The target is a regulatory protein, or possibly one domain of it: MYFHSETSNRMLKQINSFPESGNVRIKNVAQFLSVSEATVWRRAKDPDFPKPIKLTPRITIFDAQEIRNWVDSKRNVR

The starting binder is a nanobody (VHH), numbered sequentially along its chain: QVQLQESGGGLVQAGGSLRLSCTTSGLTSRITELSWFRQAPGEEREFVGAIYLANGSTDYADSVKGRFTISRDNAKNTFYLQMNSLKTEDTAVYYCAARVRSPDNPHRYKAYWGQGTQVTVSS

Computed backbone of the complex, before any changes:
Amino acid sequence: MYFHSETSNRMLKQINSFPESGNVRIKNVAQFLSVSEATVWRRAKDPDFPKPIKLTPRITIFDAQEIRNWVDSKRNVR
Amino acid sequence: QVQLQESGGGLVQAGGSLRLSCTTSGLTSRITELSWFRQAPGEEREFVGAIYLANGSTDYADSVKGRFTISRDNAKNTFYLQMNSLKTEDTAVYYCAARVRSPDNPHRYKAYWGQGTQVTVSS
Repeated sequence: MYFHSETSNRMLKQINSFPESGNVRIKNVAQFLSVSEATVWRRAKDPDFPKPIKLTPRITIFDAQEIRNWVDSKRNVR
Repeated sequence: QVQLQESGGGLVQAGGSLRLSCTTSGLTSRITELSWFRQAPGEEREFVGAIYLANGSTDYADSVKGRFTISRDNAKNTFYLQMNSLKTEDTAVYYCAARVRSPDNPHRYKAYWGQGTQVTVSS
């Protein structure tokens, strides 16, 4: 029973590679936006784009919810 | 509800200096970042530099590092771009911008922009 439901959830997560919330790396952001990582870094300078977060000197993340909110704002603006 | 107004642009010879000002007004308590951008004719707007209000740190585009400096005067709700050793490539309209955190959603930010001030660097 739960086995069948968990299998379906894994397939859905594989199809939807970008999470609703939580931490994502720049590679995931670039793939989600269909742009290069260089483009993500350039857009991160824009005052309305999500800012990168340094968890450690070597680990930089973005907030997935902020990325999705940014995409929604661009799709709804002419 | 943040308004920004640039001033201090003009014509300057290469090698010269100019200081731009950006005065902020309205609901300024939610500003998290103040920044400068520039746009030359036929080009995309490009980042020049920013100051982050949480810790006062600054960031600059590589093309201006060591020549441009951002500073603030909180008493006047004004921040500045000091531009030294100007080059003809620095000719552009300069815009200031504020990144403002939404009061309703901590995951949402909005950008407010000034109208721009022209800087022309002659050789």

The site comprises a target loop, D46 to K51, and the helical residues A44, K45, Q65, E66, N69, W70 and S73. Every complex here is a computed model, so each binding outcome is a prediction rather than a measurement.

## Mutant 1

What does E33→Q/R99→K/Y109→D do across the binder's CDR1 and CDR3?

It brings a large predicted loss. E33 originally forms a salt bridge with target K51, R99 hydrogen-bonds to the target backbone at P47 and F49, and Y109 grazes target D48 and E66. The mutant has no reliable placement; lost charge pairing, weaker hydrogen bonding and repulsion between acids could all contribute.

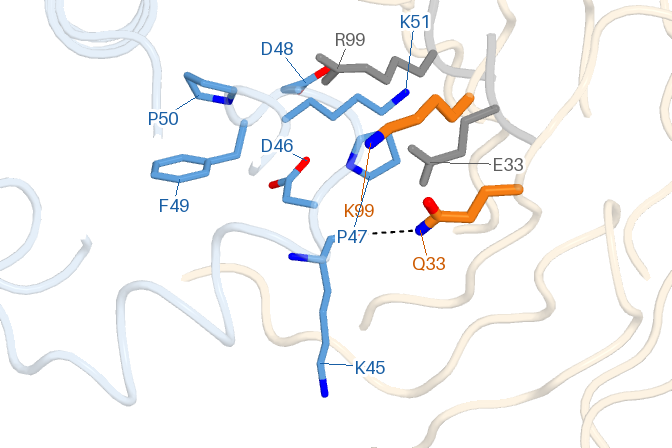
R99→K and E33→Q, with old side chains gray and new ones orange, beside target K45 to K51 in blue. These views use one predicted model apiece and draw its polar contacts as dashes; the text goes by what most predictions agree on, which may be fewer bonds.

## Mutant 2

How does H107→L/Y109→K/A111→P fare in CDR3?

It ranks far worse, with no dependable pose. Leucine cannot reproduce H107's hydrogen bond to target Q65, and proline may distort the backbone where A111 meets target P47 and D48. The three effects cannot be separated.

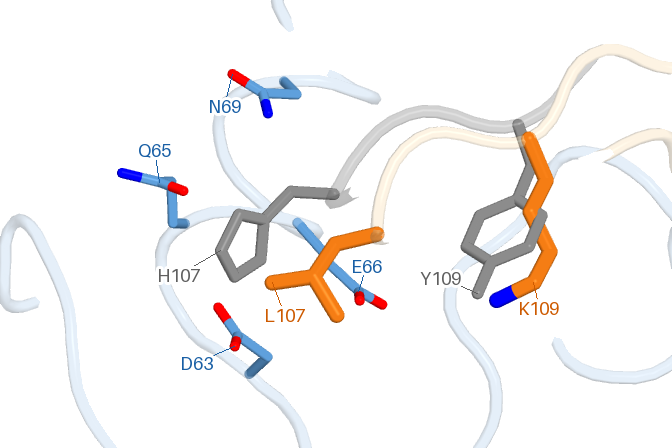
H107→L and Y109→K, overlaid on the earlier pose near target Q65 and E66.

## Mutant 3

What follows from N105→L in CDR3?

A predicted loss follows, and the pose becomes uncertain. N105 only brushes target N69, so the contacts explain little, though an amide may suit that polar neighbor better than leucine.

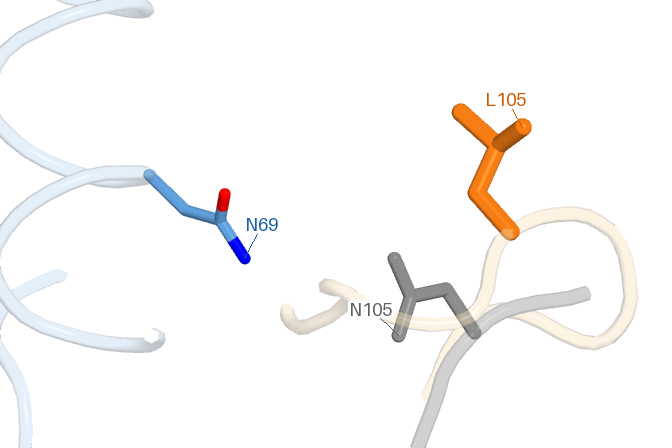
N105→L, overlaid on the earlier pose beside target N69.

## Mutant 4

What is the effect of H107→S alone?

The mutant ranks worse and cannot be placed reliably. Histidine lies against target Q65 and E66 and hydrogen-bonds to the former; serine is probably too short to do the same.

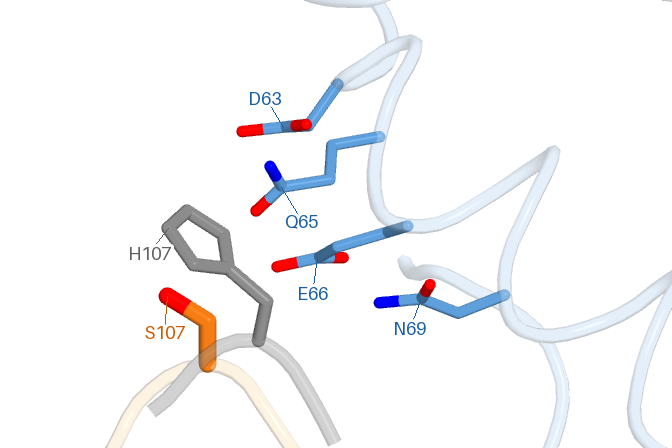
H107→S, overlaid on the earlier pose near target Q65 and E66.

## Mutant 5

How does Y52→Q in CDR2 compare?

It ranks better and becomes the best design so far. Neither the aromatic ring nor the amide touches the target consistently, so contacts do not explain the gain.

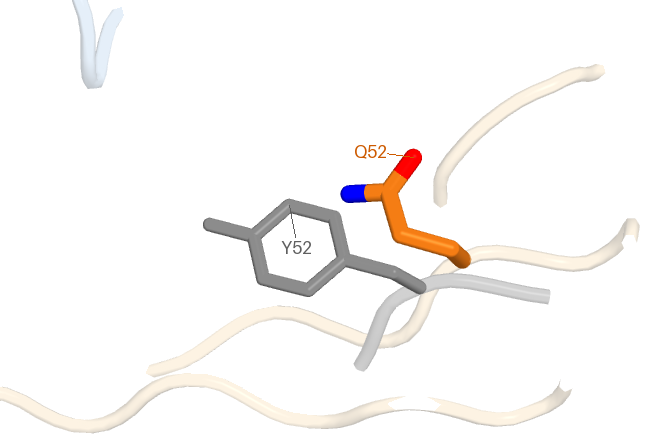
Y52→Q, with no target residue close enough to draw.

## Mutant 6

What happens with K110→L/A111→G in CDR3?

The pair gives a predicted gain and is kept. L110 grazes target P47 as well as D48, while glycine touches both more lightly than alanine. Elsewhere, binder F37 now meets target K45, binder R99 bonds to the backbone of target D46, and binder Y109 rests on target D48. Removing the methyl may let the target loop settle closer, although neither mutation is tested alone.

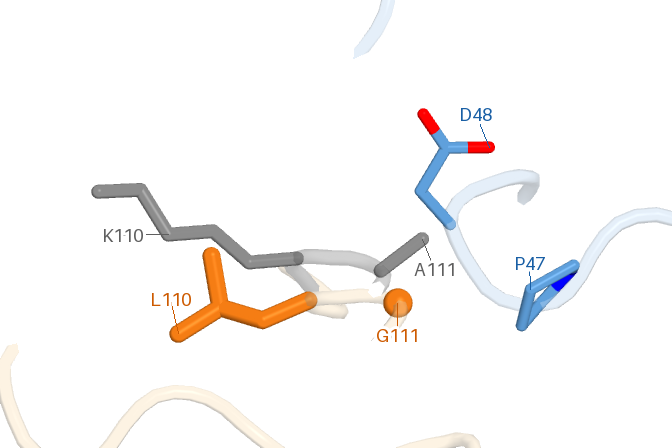
A111→G and K110→L beside target P47 and D48.

## Mutant 7

Where does R101→Y/L110→K in CDR3 rank?

It ranks worse than the best design so far. Tyrosine loses R101's light contact with target E66, perhaps sacrificing charge attraction, while K110 grazes the target loop much as leucine does. Hydrogen bonds appear to target K51 and D48, but binder H107 and Y109 both lose contacts.

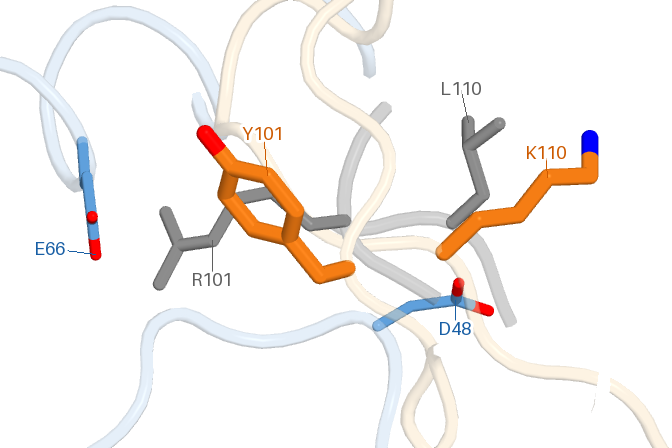
L110→K and R101→Y with target D48 and E66.

## Mutant 8

What does G111→S change?

It produces a predicted loss. Serine sits more firmly against target P47 and D48, yet binder F37 and A97 lose packing, and R99 loses its bond to target D46. Even a small side chain here may hold the target loop away from other partners.

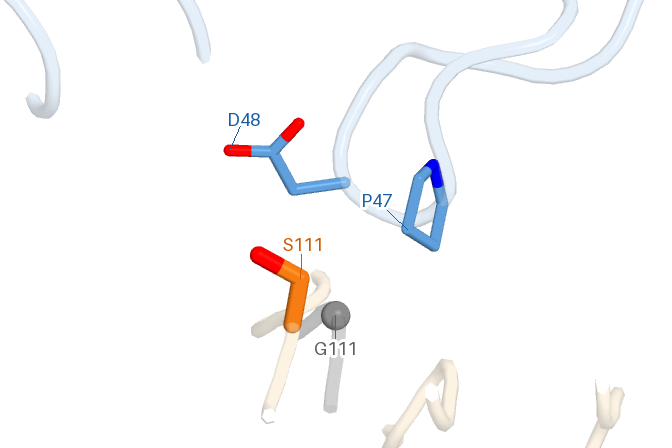
G111→S beside target P47 and D48.

## Mutant 9

How does D59→S/R99→V/R101→E fare across CDR2 and CDR3?

The predicted loss is large, with no trustworthy pose. Serine cannot keep D59's salt bridge to target K45, valine cannot donate R99's side-chain hydrogen bonds, and E101 may repel target E66.

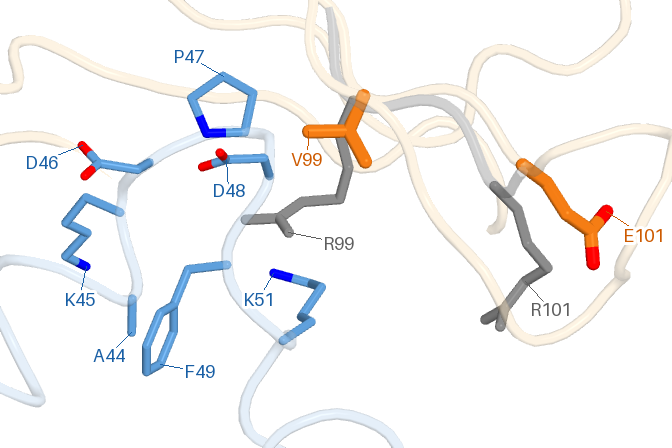
R99→V and R101→E, overlaid on the earlier pose near target D46, P47 and F49.

## Mutant 10

What comes of H107→T/G111→W?

It ranks far worse and lacks a clear placement. Threonine probably cannot reach target Q65 as histidine does, and tryptophan likely crowds target P47 and D48, which glycine only skims.

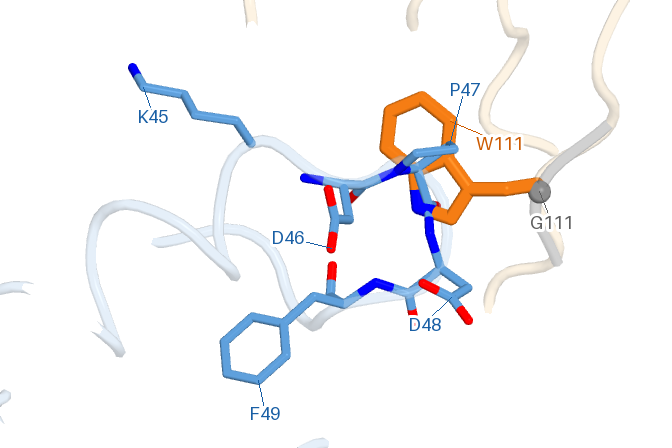
G111→W, overlaid on the earlier pose at target K45 to F49.

## Mutant 11

What does H107→W/R108→L do in CDR3?

It yields a predicted gain, and both mutations carry forward. Tryptophan gives up histidine's hydrogen bonds but spreads across target Q65, E66 and N69. Leucine nestles against target S73, which arginine only grazes. Binder N105 gains a hydrogen bond to target N69, while R99 loses its bond to target D46. Broader packing along the helix plausibly outweighs the lost bonds.

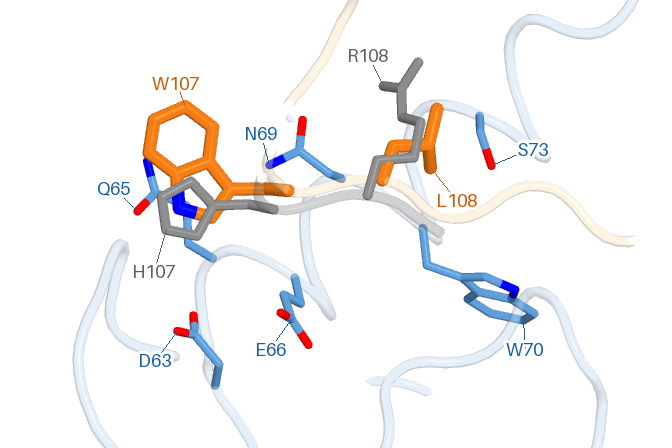
H107→W and R108→L with target Q65, E66, N69 and S73.

## Mutant 12

How does E33→K/Y109→K/G111→K compare?

It ranks far worse, and its pose is unresolved. K33 replaces a salt bridge to target K51 with like charges, K109 removes the ring resting on target D48, and K111 adds bulk. Any attraction to that acidic residue seems insufficient to compensate.

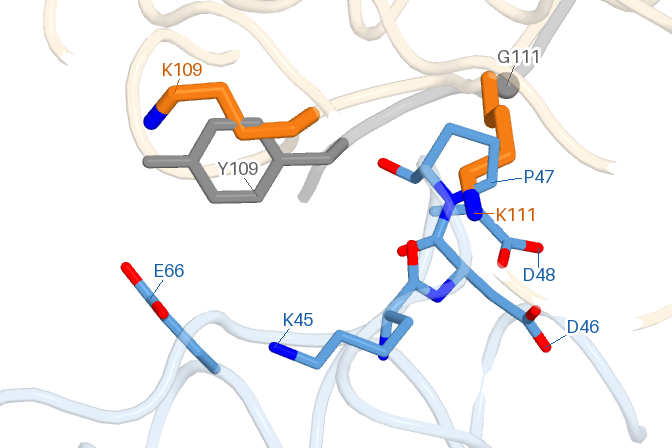
Y109→K and G111→K, overlaid on the earlier pose near target P47, D48 and E66.

## Mutant 13

What happens with D59→E/R99→K?

A large predicted loss results, without a reliable pose, although both charges are preserved. Geometry probably matters: longer glutamate may misalign the salt bridge to target K45, and lysine lacks the broad guanidinium group with which arginine spans the target backbone at P47 and F49.

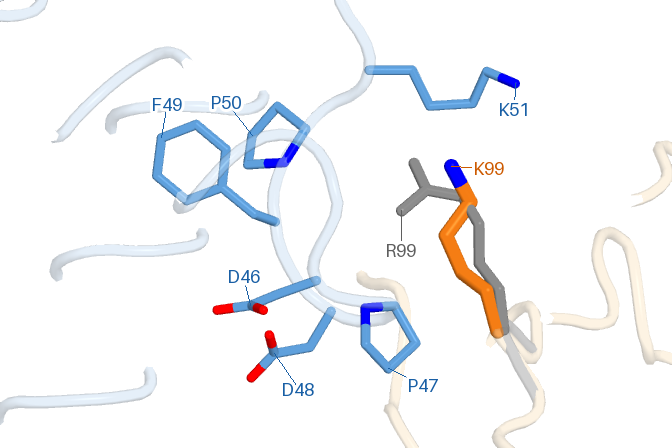
R99→K, overlaid on the earlier pose at target D46 to K51.

## Mutant 14

Where does W107→H/L108→I rank?

It ranks far worse. Histidine retains packing on target Q65 but not E66 or N69, and residue 108 shifts from target S73 to N69. Binder N105 loses its hydrogen bond, though R99 regains the one to target D46. Reduced coverage of the helix is a likely cause.

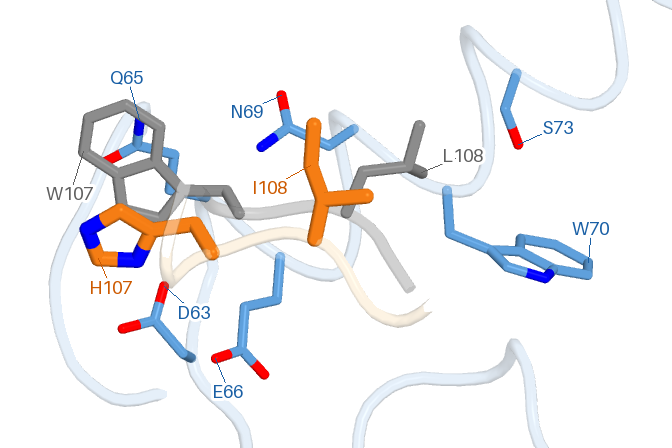
W107→H and L108→I with target Q65, E66, N69 and S73.

## Mutant 15

What is the effect of W107→K/G111→K?

The result is a large predicted loss and an uncertain pose. Flexible lysine probably cannot replace a flat ring across target Q65, E66 and N69, and K111 may obstruct the target loop.

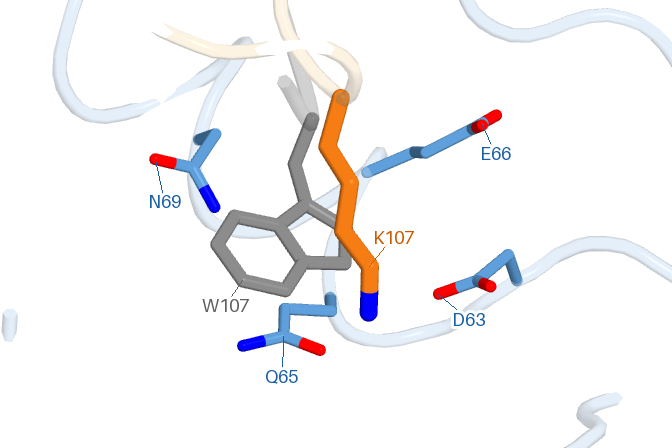
W107→K, overlaid on the earlier pose near target Q65, E66 and N69.

## Mutant 16

How does T32→V/S57→G/W107→Y fare, with one mutation in each CDR?

It ranks better and becomes the best design so far. Tyrosine preserves packing on target Q65, E66 and N69 and adds a hydrogen bond to Q65. V32 newly grazes target K51, while position 57 still has no consistent contact. Binder R99 adds backbone bonds to target A44 and D46, and binder Y109 reaches target K51. A ring bearing a hydroxyl seems to suit this polar helix, but the gain belongs to the three mutations together.

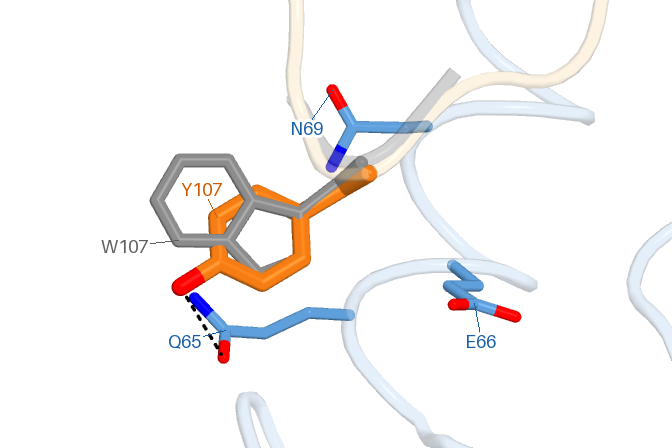
W107→Y with target Q65, E66 and N69.

## Mutant 17

What follows from R99→D/Y109→H?

It ranks far worse, with no settled pose. Aspartate cannot donate hydrogen bonds to the target's backbone carbonyls, and histidine offers less surface than Y109, which lies against target D48, P50, K51 and E66.

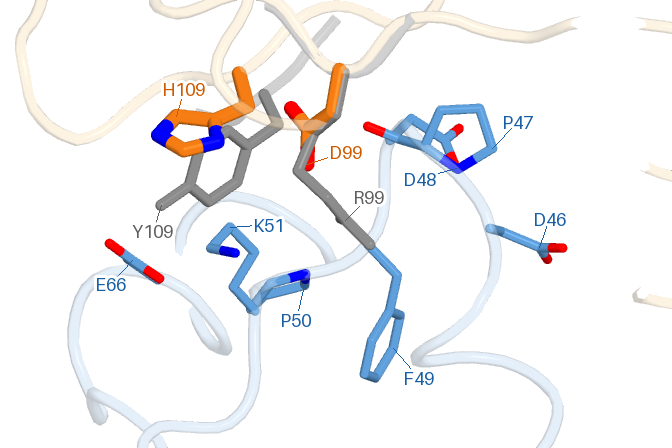
R99→D and Y109→H, overlaid on the earlier pose at target D46 to K51 and E66.

## Mutant 18

What does D59→N/R99→M do?

It brings a large predicted loss and no dependable placement. Both replacements roughly preserve size, but asparagine lacks the charge that pairs with target K45, and methionine lacks arginine's hydrogen-bond donors. Either could be responsible.

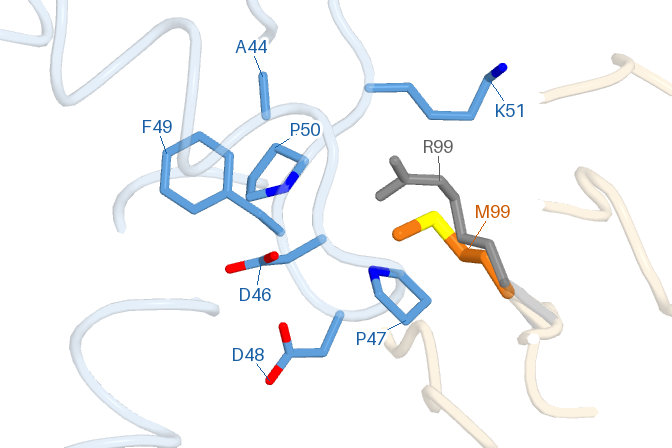
R99→M, overlaid on the earlier pose near target A44, D46, P47 and F49.

## The resulting design

Mutant 16 is the overall best, carrying T32→V/Y52→Q/S57→G/H107→Y/R108→L/K110→L/A111→G: QVQLQESGGGLVQAGGSLRLSCTTSGLTSRIVELSWFRQAPGEEREFVGAIQLANGGTDYADSVKGRFTISRDNAKNTFYLQMNSLKTEDTAVYYCAARVRSPDNPYLYLGYWGQGTQVTVSS

It ranks far better than the start, and its predicted interface is moderately confident.

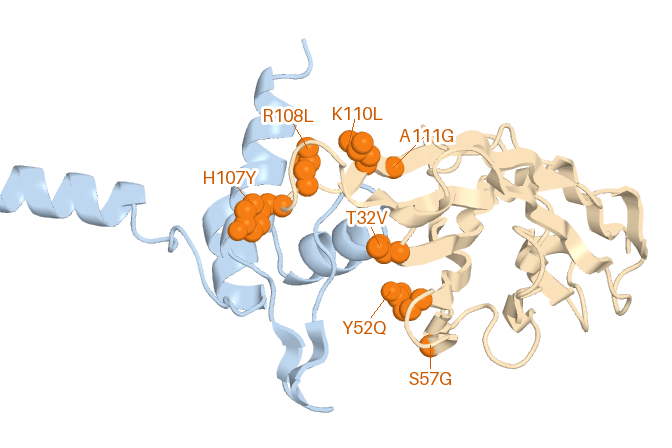
The final complex, with the target pale blue, the binder pale orange and side chains that differ from the start as orange spheres.

Around the target loop, the predictions favor binder R99 donating hydrogen bonds to the backbone, Y109 providing a broad ring, and G111 leaving room. The binder's framework aromatics F37, F47 and W113 cover target K45 and P47. In the final model, binder D59 and R101 form salt bridges with target K45 and E66 respectively, and binder Q52 hydrogen-bonds to target K51.

Along the target helix, they favor a large aromatic at binder position 107, with tyrosine also bonding to target Q65, leucine at 108 against target N69 and S73, and asparagine at 105 bonding to target N69.

The predictions disfavor bulk at binder position 111, small or nonaromatic residues at 107, and leucine at 105. Every mutant replacing binder E33, D59, R99 or Y109 also ranks far worse, so these are best retained, although none is tested alone.